Antibody recognition of a DUF6457 domain-containing protein

The target is a DUF6457 domain-containing protein from Nocardioidaceae.

Target sequence: MNLQQWTDEVRAALDIEVEPDLRAILDTARDVAHGVERPAAPVTAFLIGYAAGVRGGSVRDIEDVDAAVRNLVPTPPADDA

Starting antibody Fv, with chains numbered sequentially and residues prefixed H: (heavy) or L: (light) to distinguish them from the target's: VH: QVKLVESGGGVVQPGRSLRLSCEASGFSLSYYLMHWVRQAPGKGLEWVAVIFVSEDDKYYADSVKGRFTISRDNSKNTVFMQMDSLRAEDTAVYYCHRPLNRHSGVPAYWGQGTLVTVSS VL: DIQMTQSPSTLSASVGDRVTITCRASQFTHGDLAWYQQKPGKAPKLLIYKADTLESGVPSRFSGSGSETHFTLTISSLQPDDVATYYCQEDDFGLLTFGQGTKVEIK

Folding the sequences together gives this model.
Amino acid sequence: MNLQQWTDEVRAALDIEVEPDLRAILDTARDVAHGVERPAAPVTAFLIGYAAGVRGGSVRDIEDVDAAVRNLVPTPPADDA
Amino acid sequence: QVKLVESGGGVVQPGRSLRLSCEASGFSLSYYLMHWVRQAPGKGLEWVAVIFVSEDDKYYADSVKGRFTISRDNSKNTVFMQMDSLRAEDTAVYYCHRPLNRHSGVPAYWGQGTLVTVSS
Amino acid sequence: DIQMTQSPSTLSASVGDRVTITCRASQFTHGDLAWYQQKPGKAPKLLIYKADTLESGVPSRFSGSGSETHFTLTISSLQPDDVATYYCQEDDFGLLTFGQGTKVEIK
């Protein structure tokens, strides 16, 4: 069973109609792990889902919450080359 | 100018210890997770350890678990690796590595490496 | 534990040839597959990240593709400067795995 099949199974069981953007979710989680610490990745993904759900759970709500969270990830100086 | 300089390599007998250092300059280590990656002579790259931005958040390859300890001292801009119970199989060039930060676009960087030779 | 298996182990080709190196993951990867070039006596150099994104300053003859468990690095026209060993690397939220390497030589 791959990630897409697992996700489809969970959505069916929980009656979730929104099609999650798995790449976007994983990208944010990876950036959080790199900028904060590894366990922060799944915790942050949960918090994004929760906050988006409180707002109504639309694709737009998810994207808005994701953007806000990404702005919190510590940013190294861009000129560290 | 960004630099990573590894030191502390040498020739030791099996069962002995070495401590590697990686001194960073040109950037603040406090923003980055850091890796040790090794390469045995004539062989491929092998990931050894990572320390995240949080200094207590560390992970190891199975081949070194329980023997190697990664640490960081951000006030000295330095990453360390304590290598205990060294084996012949640990013979390699050890690289300190700052990964690409995709969120900020900060490029990846590698040190020049330090050679550890474990032989009787 | 993800294992990354590259093929071939060694590749000999002529200048101008199209070269393809493959990397197979033992488990489904979730996005951050990189390719590195290493010349003798030097530290590795990043070529490609996110499977298909070319790092700044890397010649356009290099390209990457693939997803999930199968990835390729392609050199469209092999040059003498491309003689090196190439490694794929998976990044599992900060835990790295390298392929065993592919040596590319000129006939």

All structures and outcomes here are computed predictions, not measurements.

The first candidate carries H:D57→L and L:D91→S. H:D57 hydrogen-bonds to the R38 backbone despite lying against the like-charged E37, and L:D91 hydrogen-bonds to H34. As long as this pair is included, the binder is predicted to fall far below the baseline, the best design so far. No reliable pose emerges. The two hydrogen bonds may matter more than relief from repulsion.

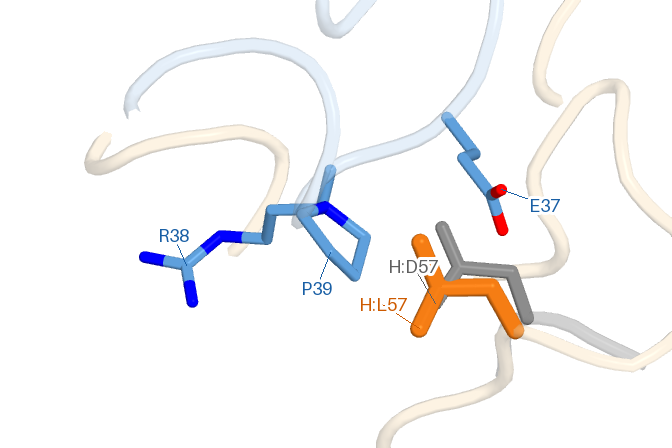
H:D57→L near E37, R38 and P39, overlaid on the earlier pose, with the old side chain gray, the new one orange and target residues blue. Only one of the repeated predictions is pictured each time, with dashes for its possible hydrogen bonds; the discussion ignores those that don't recur across predictions.

The second candidate combines H:R102→E and H:H103→K. H:R102 rests against the like-charged R30, while H:H103 touches D31, R70 and V73. In this model, the pair appears to improve binding, and it enters the baseline. H:K103 hydrogen-bonds to T75 and the backbones of R70 and V73. H:E102 sits near another acid, D27, so the likely gains are lysine's bonds and the removal of a positive charge beside R30.

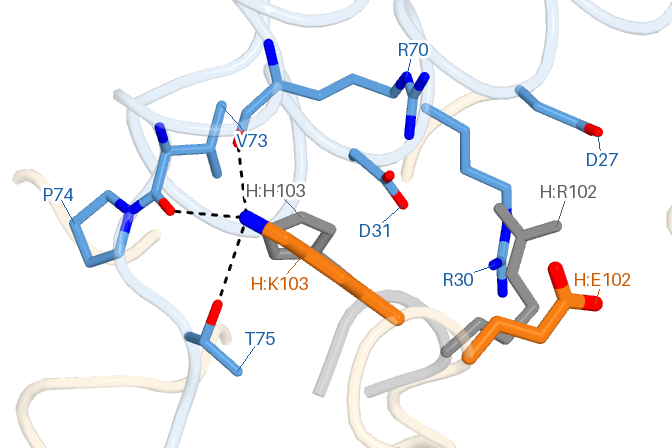
H:H103→K and H:R102→E with D27, R30, D31, R70, V73 and T75.

Next come H:L33→H, L:G31→N and L:L95→V. The leucines contact H34 and R38 respectively, and the glycine has no steady partner. This binder is predicted to underperform the baseline. Both contacts persist and L:N31 grazes R23. L:K50 now lies near the like-charged R30, a possible cost, but no single cause stands out.

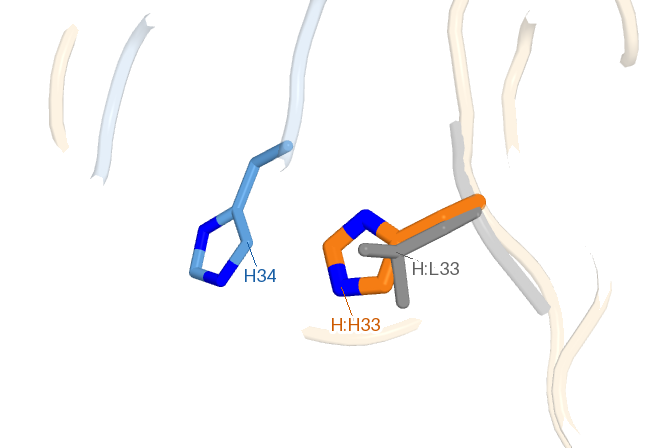
H:L33→H beside H34.

The fourth candidate carries H:F52→L, L:F28→D and L:L95→W. H:F52 lies across A33, E37 and R38, L:F28 touches N2, and L:L95 meets R38. With these included, predicted binding drops sharply, and the model finds no dependable pose. Losing aromatic surface or crowding R38 with tryptophan could each be responsible.

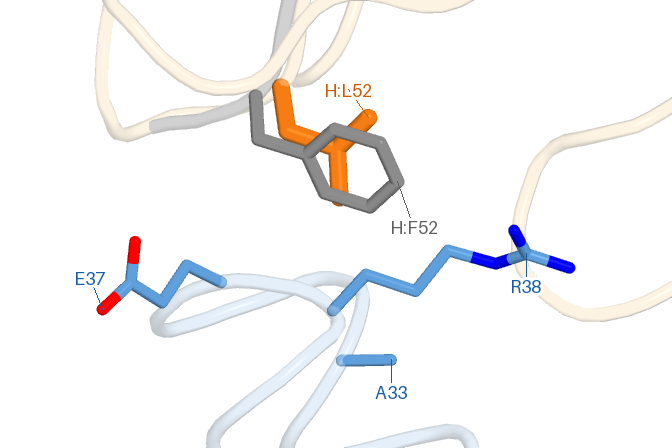
H:F52→L with A33, E37 and R38.

H:S54→P and H:Y59→F alter residues resting on E37 and R38 respectively. In this model, they leave the binder much worse at binding, with its placement uncertain. Both remove a hydroxyl, and proline also constrains the backbone, which may distort the second heavy-chain loop.

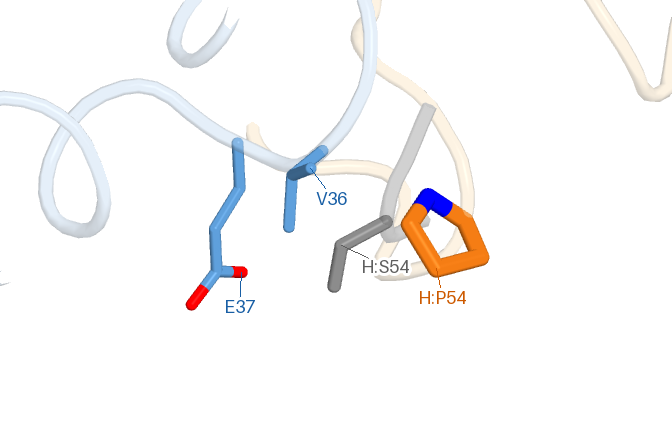
H:S54→P beside V36 and E37.

The sixth candidate has H:G26→K, L:F93→L and L:G94→R. H:G26 shares a backbone hydrogen bond with D80, and L:G94 grazes H34. L:F93 covers A29, R30 and A33 and bonds through its backbone to R38. The resulting binder is expected to trail the baseline. L:L93 keeps most of those contacts, but H:K26 loses D80. L:R94 bonds to H34 while bringing positive charge near R30, a plausible penalty.

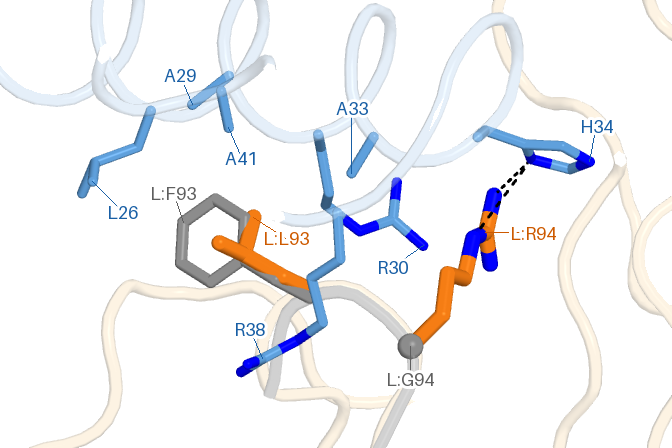
L:F93→L and L:G94→R with A29, R30, A33, H34 and R38.

H:F27→L and H:D57→E follow. H:F27 only brushes D79 and D80, while H:D57 bonds to the R38 backbone. As long as both are present, the binder should fall well short of the baseline in the model. H:L27 still brushes D79. H:E57 touches P39 and stays near E37, but loses the hydrogen bond, which suggests that aspartate's shorter reach matters.

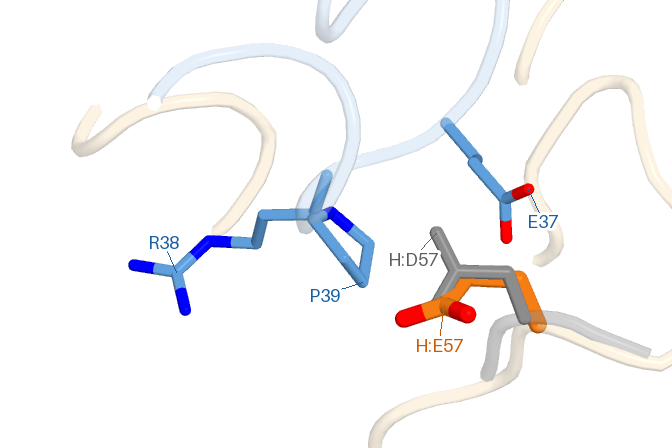
H:D57→E with E37, R38 and P39.

The eighth candidate pairs L:G31→F, at a position without steady contact, with L:F93→L, where the ring covers A29, R30 and A33. Binding appears stronger in the model, and both replacements are carried forward. L:F31 settles on L26, L:L93 adds packing against R38, and H:E102 forms a salt bridge with R30. Added nonpolar contact and better charge pairing probably contribute. L:F93→L also appeared in a weaker candidate, so its own effect is unresolved.

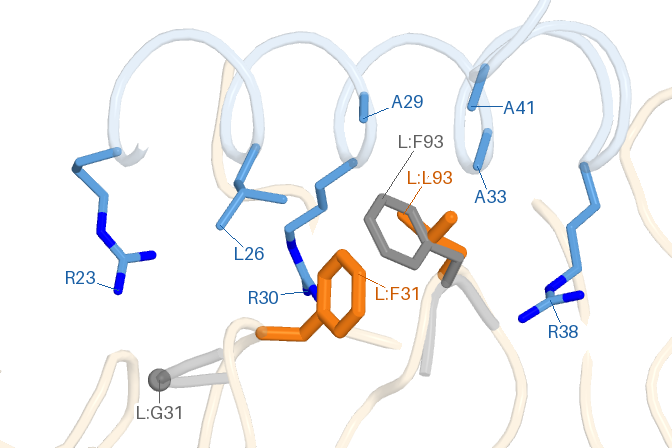
L:F93→L and L:G31→F with R23, L26, A29, R30, A33 and R38.

Next are H:G26→W, H:F52→L and H:S54→L. H:G26 bonds to the D80 backbone, H:F52 spans A33, E37 and R38, and H:S54 touches E37 and bonds to the V36 backbone. This binder is predicted to underperform the baseline by a wide margin. Both backbone bonds survive and H:W26 packs against D80 and A81, but H:L52 reaches only E37. That shrunken footprint is a likely cause.

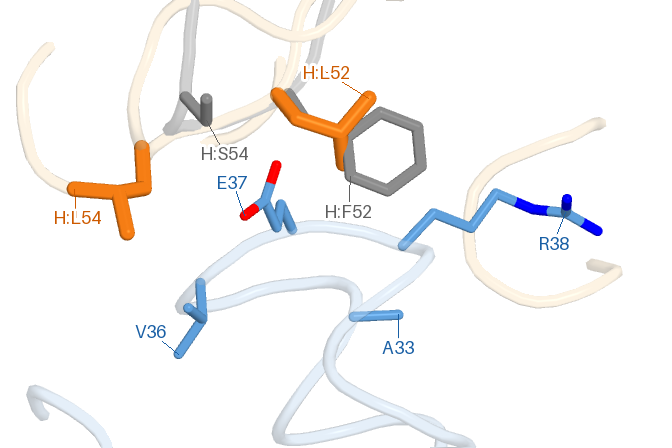
H:F52→L and H:S54→L with A33, V36, E37 and R38.

The tenth candidate carries H:V53→R, H:S104→R and L:D91→E. H:V53 rests on G35, H:S104 skims T75 and P76, and L:D91 pairs with R30 and bonds to H34. With all three included, the binder is expected to outbind the baseline, which it replaces. H:R104 forms a salt bridge with D31, hydrogen-bonds to T75 and the R70 and V73 backbones, and lies along V73, T75 and P76. H:R53 bonds to the G35 backbone, and L:E91 keeps both partners while packing against R30. H:K103 shifts to pair with D27, and the H:L100 backbone bonds to R30. The longer side chains seem to reach polar partners previously out of range, though the credit is shared.

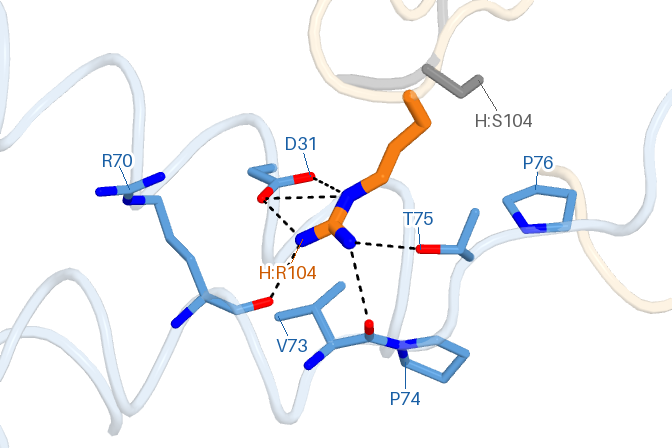
H:S104→R with D31, R70, V73, T75 and P76.

H:Y31→R and H:L100→G change a ring lying on P76 and P77 and a residue whose backbone bonds to R30. In this model, they appear to weaken binding. H:R31 keeps the prolines and bonds to the T75 backbone, but H:G100 loses its bond and H:R104 loses its bridge to D31. Glycine's flexibility may unsettle the third heavy-chain loop.

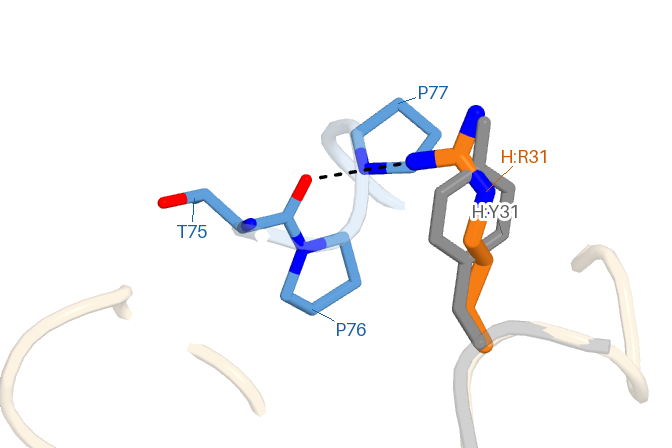
H:Y31→R with T75, P76 and P77.

The twelfth candidate has H:R53→F, H:R104→M and L:D32→Q. The old residues bond to the G35 backbone, bridge to D31 amid several hydrogen bonds, and bridge to R30, respectively. This binder ranks far below the baseline in predicted binding. H:F53 spreads over H34, G35 and V36, H:M104 touches only T75, and L:Q32 hydrogen-bonds to D27 and R30. Neutral contacts apparently cannot make up for the lost salt bridges.

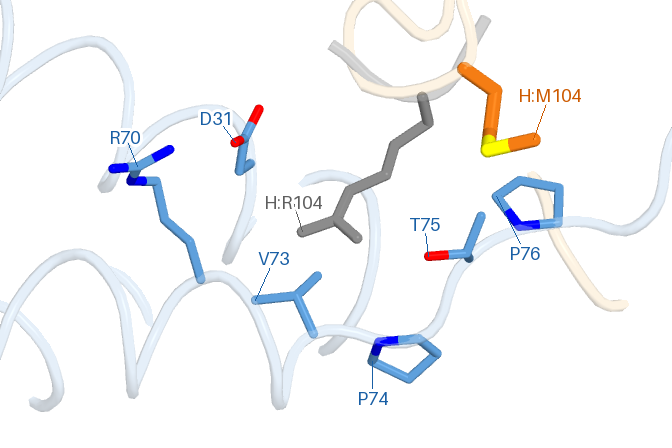
H:R104→M with D31, R70, V73, T75 and P76.

H:E102→L and L:L93→I come next. H:E102 now only grazes R30, whereas L:L93 contacts A29, R30, A33 and R38. As long as these are included, the binder is expected to lag the baseline. H:L102 still grazes R30, but L:I93 retains only R38, perhaps because branching nearer the backbone fits the helix poorly. The bridges from H:K103 to D27 and H:R104 to D31 also disappear.

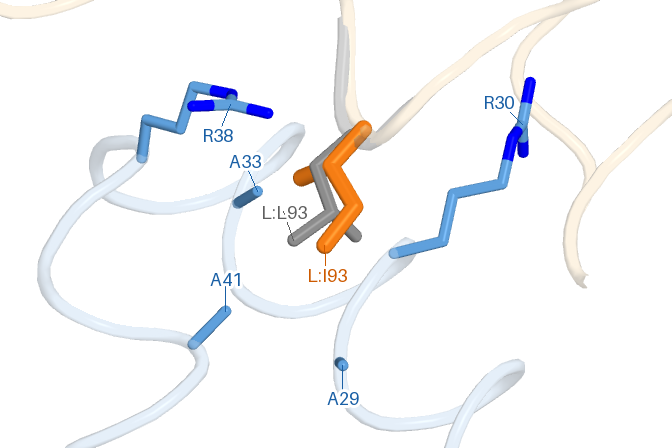
L:L93→I with A29, R30, A33, R38 and A41.

The fourteenth candidate combines H:L100→F and L:E91→H. Both old residues bond to R30, the leucine through its backbone and the glutamate by a salt bridge, and L:E91 also bonds to H34. In this model, binding becomes much poorer. H:F100 merely brushes H34, and L:H91 rests on R30 without either polar bond. An acid at L:91 seems better suited to this basic patch.

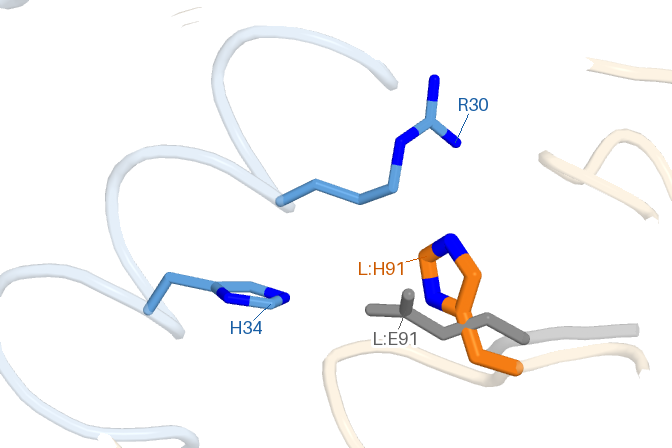
L:E91→H with R30 and H34.

H:F52→E, H:Y59→R and L:F31→L replace three rings. The first spans A33, E37 and R38, the second touches R38, and the third now lies on R23. This binder is predicted to be far weaker than the baseline and has no trustworthy pose. In the baseline arrangement, glutamate would approach E37 and arginine would face R38, so repulsion is a plausible explanation.

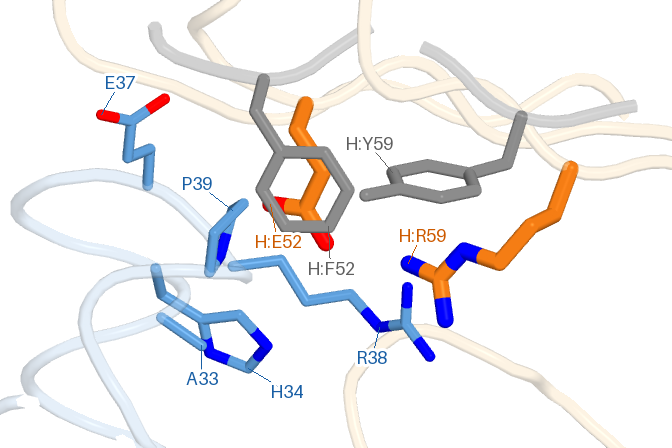
H:F52→E and H:Y59→R with A33, E37, R38 and P39.

The sixteenth candidate carries H:L100→H, at the backbone bond to R30, and L:L93→F, which restores the starting ring where leucine contacts A29, R30, A33 and R38. With both present, predicted binding falls below the baseline. L:F93 trades A33 for A41, H:H100 loses the bond, and H:K103 leaves D27. A disturbed third heavy-chain loop may again be involved.

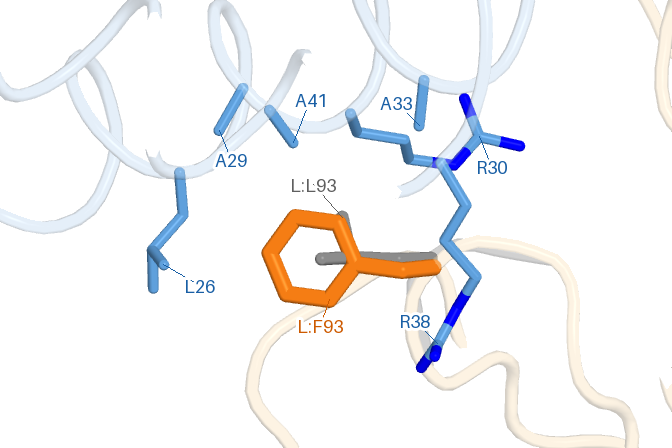
L:L93→F with A29, R30, A33, R38 and A41.

H:Y31→N, H:L100→Y and L:F31→L alter residues that meet P76 and P77, R30, and R23, respectively. In this model, they leave binding about the same, so the baseline stays. H:N31 keeps only P76, L:L31 moves to L26, and H:Y100 packs against R30 while preserving the backbone bond. Every variant at H:100 that lost this bond fared worse, suggesting that it matters more than side-chain size.

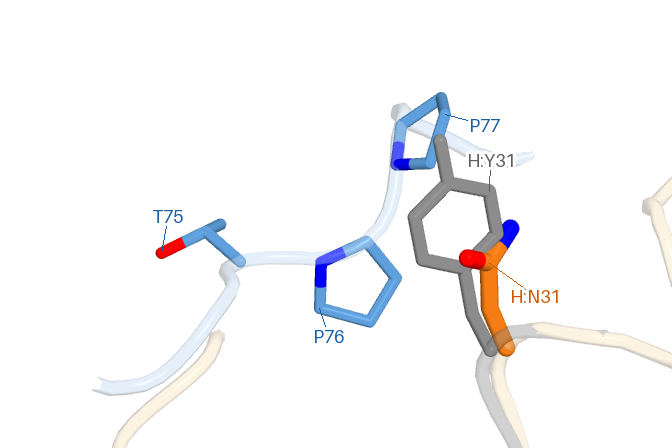
H:Y31→N with T75, P76 and P77.

The best design is the tenth candidate, which has a confidently modelled interface and is predicted to bind far better than the start. It carries H:V53→R, H:R102→E, H:H103→K, H:S104→R, L:G31→F, L:D91→E and L:F93→L.

Final sequence: VH: QVKLVESGGGVVQPGRSLRLSCEASGFSLSYYLMHWVRQAPGKGLEWVAVIFRSEDDKYYADSVKGRFTISRDNSKNTVFMQMDSLRAEDTAVYYCHRPLNEKRGVPAYWGQGTLVTVSS VL: DIQMTQSPSTLSASVGDRVTITCRASQFTHFDLAWYQQKPGKAPKLLIYKADTLESGVPSRFSGSGSETHFTLTISSLQPDDVATYYCQEEDLGLLTFGQGTKVEIK

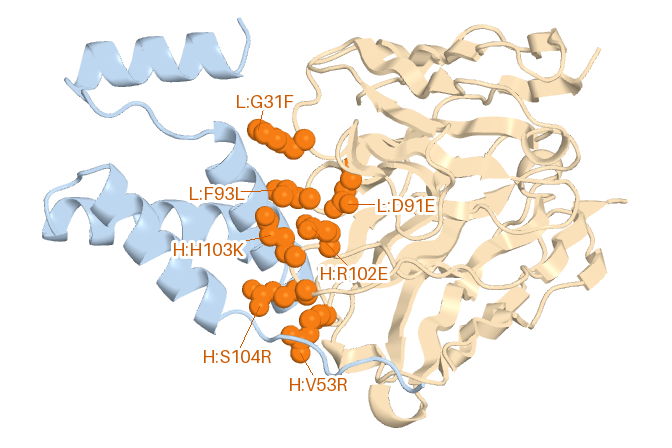
The final complex, with the target pale blue, the binder pale orange and side chains that differ from the start as orange spheres.

The predictions favor charge matching along the target helix bearing D27, R30 and D31, although no replacement was tested alone. Acids at L:32 and L:91 engage R30, with L:91 also bonding to H34. Long basic side chains at H:103 and H:104 meet D27 and D31, and H:R104 also reaches the R70 and V73 backbones. H:100 does best with a residue that preserves its backbone bond to R30.

From A33 to R38, the predictions favor an aromatic ring at H:52, arginine at H:53 and the short aspartate at H:57, with H:S54, H:Y59 and the bridge from L:D92 to R38 left intact. Leucine suits L:93, and a nonpolar side chain suits L:31 near R23 and L26. The changes to avoid are those that put positive charge beside R30 or R38, shrink H:52, or trade salt bridges and backbone hydrogen bonds for bulk.